# Substitutions in a minibinder against a Streptomyces DUF4142 protein

The target was a DUF4142 domain-containing protein from Streptomyces.

Target sequence: MRMNRPCGAAVATMALAVAGVTVPATAAAPVTGPDVTFLKTIHQGNLAEIATAKDAQEHTTSACVKQAANMFVRDHTEFDAQVMALARSESITLPSTAAAAQQKQLTKLKSLHGKRVYNRVWLRDQDTSHRQALALIDKEVSSGKDTEIRAIAQAARPTVAKHLQAVSGGICPLNFPRDAEGVDGGA

Starting binder: QIDDENLTDDDILSLYLAEFFDTSDVSADDDLKSEAFAEKFSAYLKKQGVNKFTLSEVYKFLKK

Every structure here was predicted, and every verdict on binding was computed from those structures rather than measured.

## The binder's N-terminus and first helix

The first variant was I2Q + L15A. Binder I2, in the N-terminal loop, lay against target R116 and V117, and L15, in the first helix, also rested on V117. Predicted binding was far weaker than for the parent sequence, here the starting binder. The model could not place the variant reliably. A polar glutamine and a short alanine may have left V117 without enough nonpolar cover, though their effects were not separable.

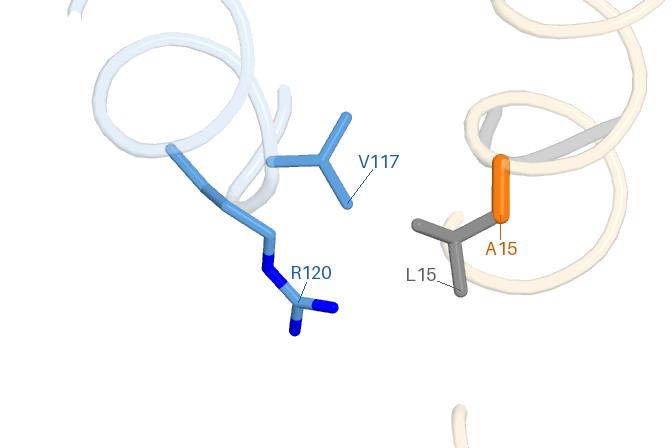
L15A beside target V117 and R120, with the variant laid onto the earlier pose; in close-ups the old side chain is gray, the new one orange and target residues blue. Each close-up shows one of several predicted models, with close polar atoms joined by dashes; some don't hold up in repeat predictions, and the text doesn't count them.

In D4E + S14A + F21W, binder D4 had no lasting partner, S14 touched target K115, and F21 lay across target K104, T107 and K108, hydrogen bonding to K104 through its backbone. The combination was predicted to be very harmful. No trustworthy complex emerged, so there were no new contacts to show which substitution was responsible.

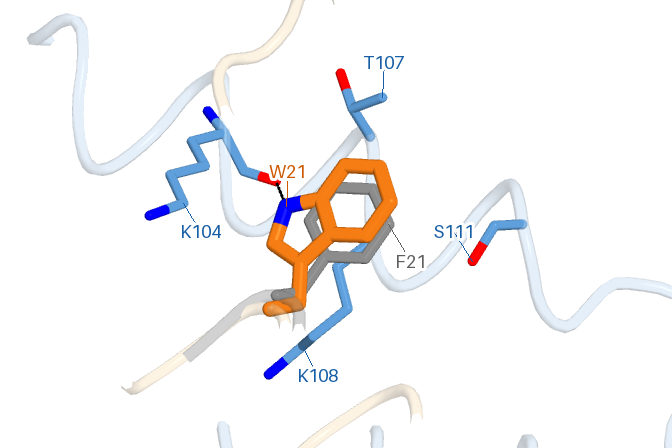
F21W with target K104, T107, K108 and S111.

I2Y + D22P changed the binder isoleucine against target R116 and V117, along with a first-helix aspartate that formed salt bridges to target K108 and R124. This variant badly underperformed in silico, and its position on the target was uncertain. Proline cannot form those bridges and tends to disrupt helices, which made it a plausible cause, although the tyrosine may have contributed.

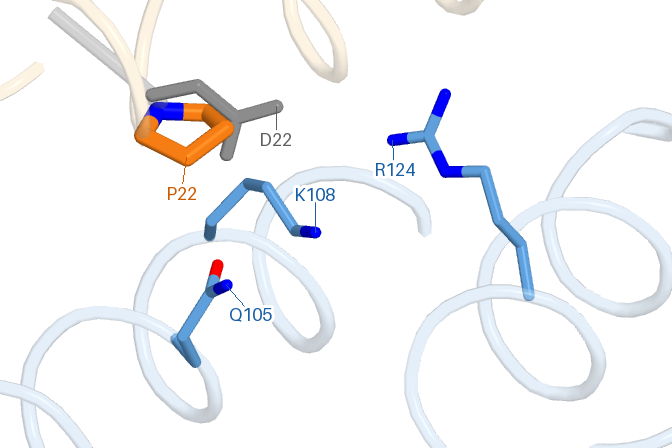
D22P with target Q105, K108 and R124.

## The target's K115 loop and K104–S111 helix

F61Y added a hydroxyl to a ring in the binder's third helix that leaned on target K115. By the model, the variant was much less likely to bind. Y61 still met K115, but binder D10 no longer lay against that lysine. The hydroxyl may have been awkward to accommodate, though so small a change in contacts hardly explained the size of the effect.

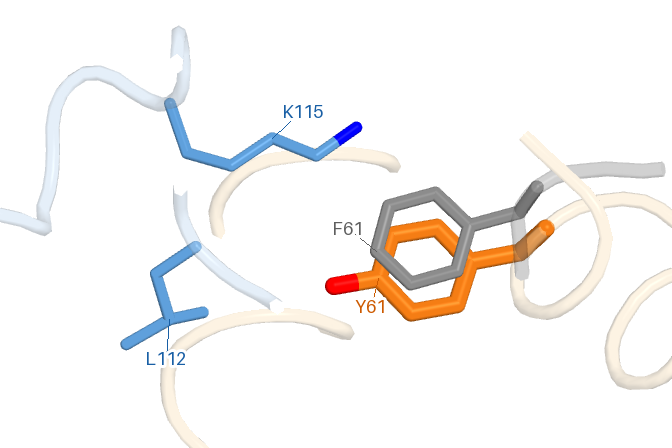
F61Y with target L112 and K115.

F21W + S27D altered the binder ring spanning target K104, T107 and K108, and a loop serine that only grazed K104. Predicted binding was stronger, and this became the parent sequence.

W21 kept the phenylalanine's contacts and reached target S111, with which it formed a hydrogen bond. D27 had no steady partner. Nearby, the backbone hydrogen bond to target K104 passed from binder T23 to S24, while binder D22 and A28 settled against target K108 and Q103, respectively. Binder V26 and D10 drew back from target K104 and K115. An indole offers a broad face to lysine methylenes plus an NH donor, so it probably suited this helix, but the added negative charge at 27 may also have helped near so many lysines. Evidently W21 alone had not doomed the earlier variant containing it.

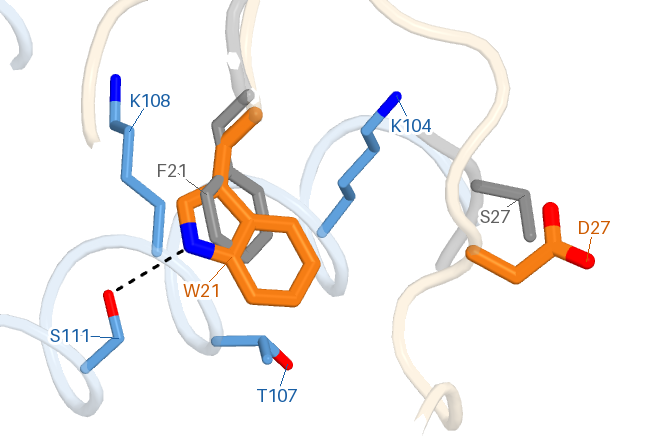
F21W + S27D with target K104, T107, K108 and S111.

Next came I2F + D31N + L32Y, all in binder loops. I2 still contacted target R116 and V117, D31 had no regular partner, and L32 touched target S111. The trio was predicted to improve binding greatly, and all three substitutions were carried forward.

F2 lay against target V117 and R120, while N31 remained unengaged. Y32 covered target T107 and S111 and hydrogen bonded to the backbone of K110. Binder D11 and A18 lost close contact with target R116 and K108, respectively. Tyrosine's longer reach and hydroxyl offered an attractive explanation, but no substitution could be credited individually.

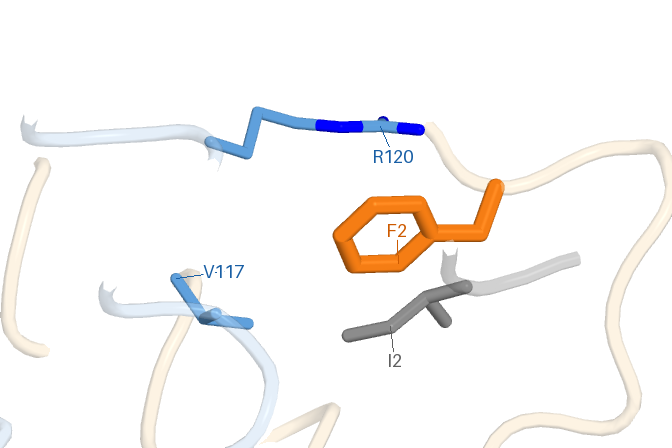
I2F with target V117 and R120, the old binder laid onto the new pose.

S14Y replaced a small serine in the binder's first helix, nestled against target K115 and V117. Predicted binding was much weaker, and no dependable docking was found. The likeliest reading was that the ring had too little room and held the helix away from the target.

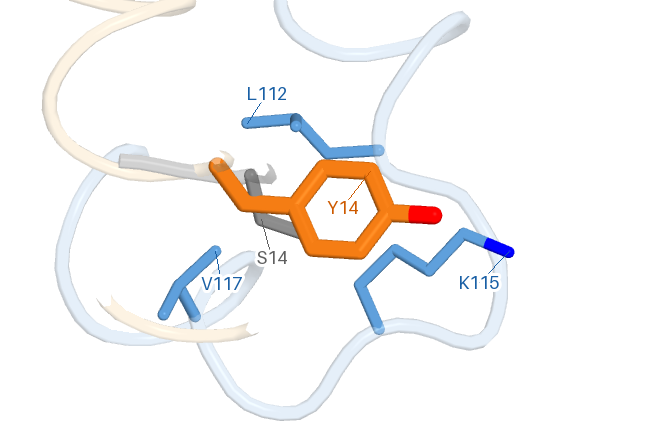
S14Y with target L112, K115 and V117.

F61L put an aliphatic side chain in place of the binder ring beside target K115. It was predicted to be harmless but no improvement, so the parent sequence kept F61. L61 maintained the contact and added a backbone hydrogen bond to K115. Binder D11 regained close contact with target R116, while binder F2 and S14 slipped from target R120 and V117. Taken with F61Y, this suggested that nonpolar character mattered more here than aromaticity.

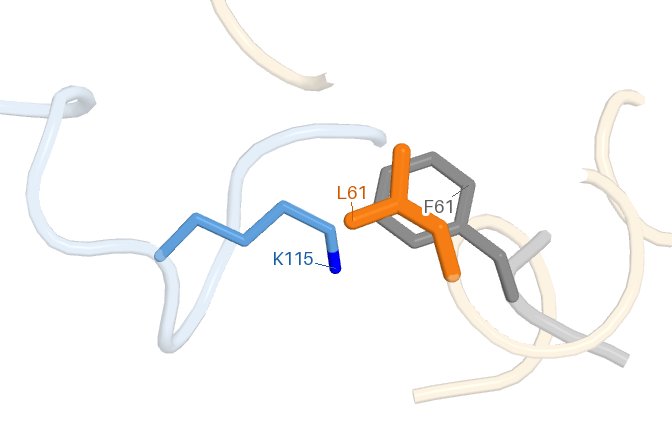
F61L with target K115.

## The binder's central loop

In S24Y + A28H, binder S24 had a backbone hydrogen bond to target K104, while A28 sat against target Q103 and K104 and bonded through its backbone to T107. The pair was predicted to impair binding and was not retained. H28 preserved the alanine's contacts, but Y24 had no stable partner, and the bond to K104 returned to binder T23. The larger side chains may have shifted the loop without adding useful contact.

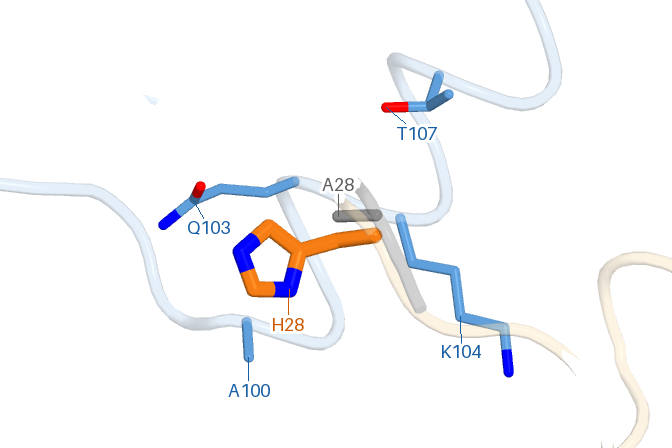
A28H with target A100, Q103, K104 and T107.

D30E lengthened a binder loop residue that had no consistent contact with the target. The variant outperformed the parent sequence in silico and replaced it. E30 merely brushed target T107, too little to explain the gain. An effect on loop conformation or on the reach of the negative charge was conceivable.

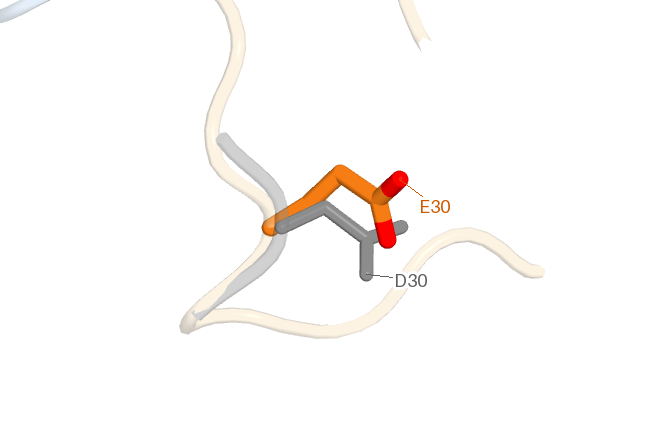
D30E, with no target residue near enough to be drawn.

## The binder's termini and helix-facing residues

F2H exchanged the binder ring, by then against target R116 and V117, for a smaller, more polar one. Predicted binding was essentially unchanged, and F2 stayed. H2 left both partners and only skimmed target L174. Their loss at no apparent cost argued that position 2 was not an essential anchor in this background.

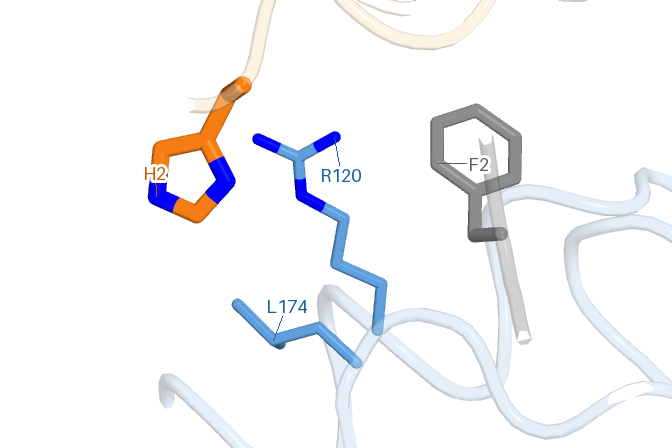
F2H with target R120 and L174, the old binder laid onto the new pose.

D4Q + D22Y + Y32T involved binder D4, which grazed target R120, and D22, with its salt bridges to target K108 and R124. It also changed Y32, which covered target T107, K110 and S111 and bonded to the K110 backbone. The model judged the variant far less likely to bind and gave it no reliable placement. Removing the carboxylate at 22 and the long ring at 32 probably weakened both ends of the contact with the target helix, in unknown proportions.

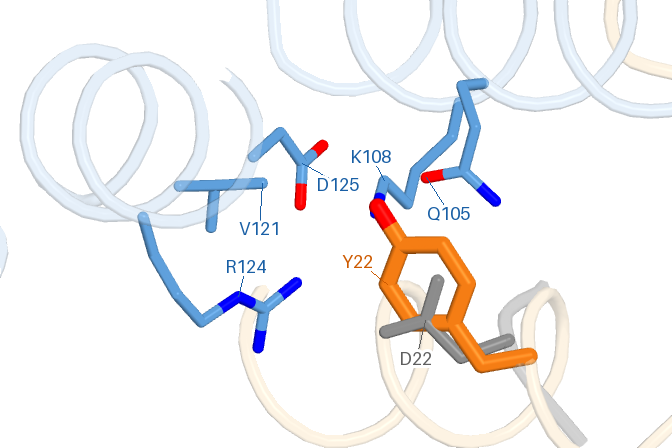
D22Y with target Q105, K108, V121, R124 and D125, the variant laid onto the earlier pose.

D10Q + S24D moved a negative charge along the binder. D10 made marginal contact with target K115, and S24 held its backbone hydrogen bond to target K104. The pair was predicted to be harmful. Q10 only grazed target G114 and K115, D24 scarcely reached K104, and binder T23 again took over the hydrogen bond. The same switch had accompanied S24Y + A28H, hinting that serine supported a better loop geometry, although losing the charge near K115 could also have mattered.

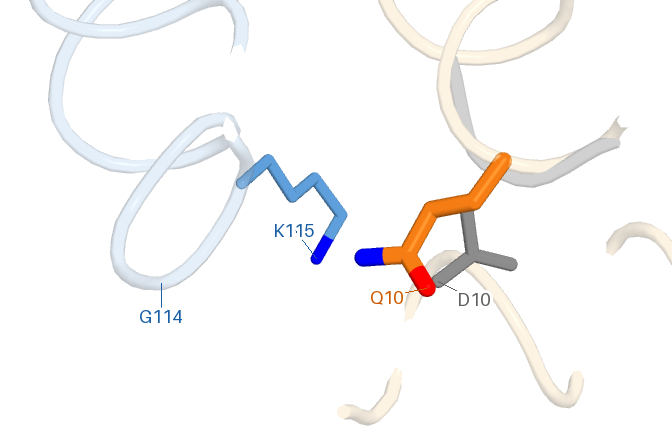
D10Q with target G114 and K115.

L17Q + K64D changed a first-helix leucine lightly touching target S111 and L112, and the binder's C-terminal lysine, at the fringe of target K115. Predicted binding fell steeply, leaving no credible arrangement of the two chains. An acid near K115 would ordinarily be welcome, so suspicion fell on the loss of leucine, which may have supported the binder's fold or shielded L112.

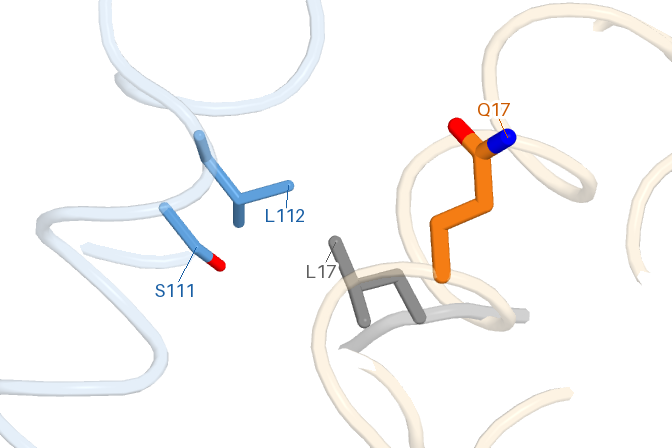
L17Q with target S111 and L112.

In F2L + L17K, binder F2 had rested on target R116 and V117, and L17 had bordered target S111 and L112. This variant underperformed by a wide margin in silico and could not be docked with confidence. Since position 2 had tolerated histidine, the likelier problem was a positive charge replacing a nonpolar residue beside an already basic surface. Neither substitution was tested alone.

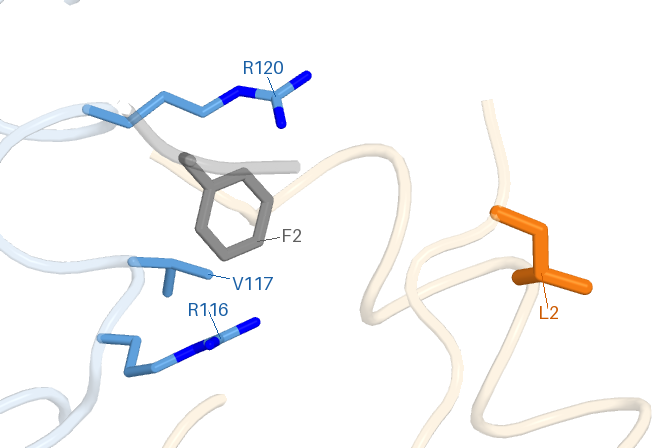
F2L with target R116, V117 and R120, the variant laid onto the earlier pose.

F2Y + D3N added a hydroxyl to the binder ring against target R116 and V117 and neutralized its neighbor, which had no steady partner. These modest changes were predicted to impair binding severely, and the complex was poorly defined. The earlier contacts did not explain this. Both variants with Y2 had fared badly, but each carried another substitution that also removed an aspartate.

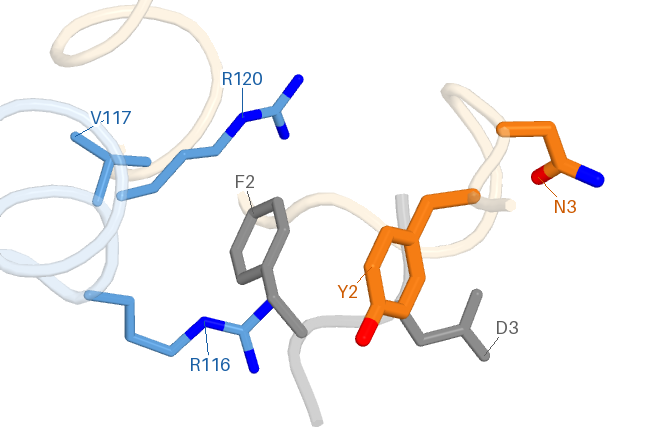
F2Y + D3N with target R116, V117 and R120, the variant laid onto the earlier pose.

W21D + A28R + K64I changed binder W21, which spanned target K104, T107, K108 and S111 and hydrogen bonded to K104 and S111. Binder A28 lay against target Q103 and K104, with a backbone bond to T107, and K64 just reached target K115. Predicted binding was far weaker, with no convincing bound structure. Aspartate could not replace the indole's surface, and arginine near K104 risked repulsion, so either might have been responsible, and a role for I64 was not excluded.

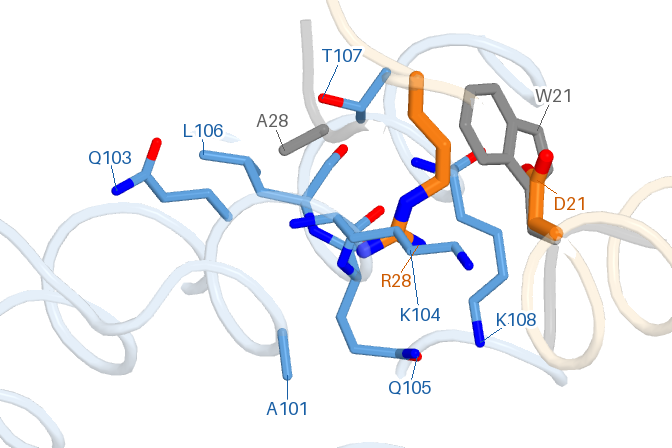
W21D + A28R with target A101 and Q103 through K108, the variant laid onto the earlier pose.

## The interface as a whole

The best design overall carried I2F + F21W + S27D + D30E + D31N + L32Y. Its predicted binding was far stronger than that of the starting binder, and its interface was modelled with confidence.

Final binder: QFDDENLTDDDILSLYLAEFWDTSDVDADENYKSEAFAEKFSAYLKKQGVNKFTLSEVYKFLKK

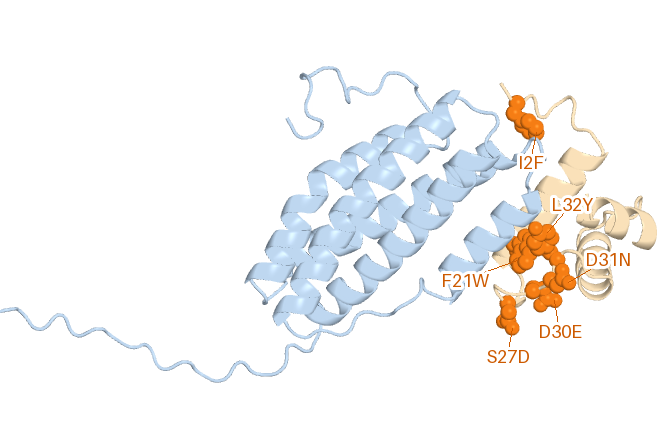
The final complex, with the target pale blue, the binder pale orange and side chains that differ from the start shown as orange spheres.

The predictions favored a binder that met this basic surface with rings and acids. Along the target's K104–S111 helix, that meant aromatics able to hydrogen bond, W21 and Y32, with binder D22 bridging target K108 and R124. Compact binder residues S24, V26 and A28 supplied backbone hydrogen bonds to target K104 and T107. Glutamate was preferred to aspartate at binder position 30, for unclear reasons.

Around target K115–V117, the favored binder had an acidic D11 paired with R116, a small residue at 14, a nonpolar L15, and phenylalanine or leucine at 61. Position 2 accepted phenylalanine or histidine.

The clearest things to avoid were tyrosines at binder positions 14 and 61, each predicted to be very harmful alone. The predictions also disfavored polar residues at 17, replacing S24, losing the carboxylate at 22, shrinking the rings at 21 or 32, and adding positive charge facing the target, although those lessons rested on combined substitutions and were less certain.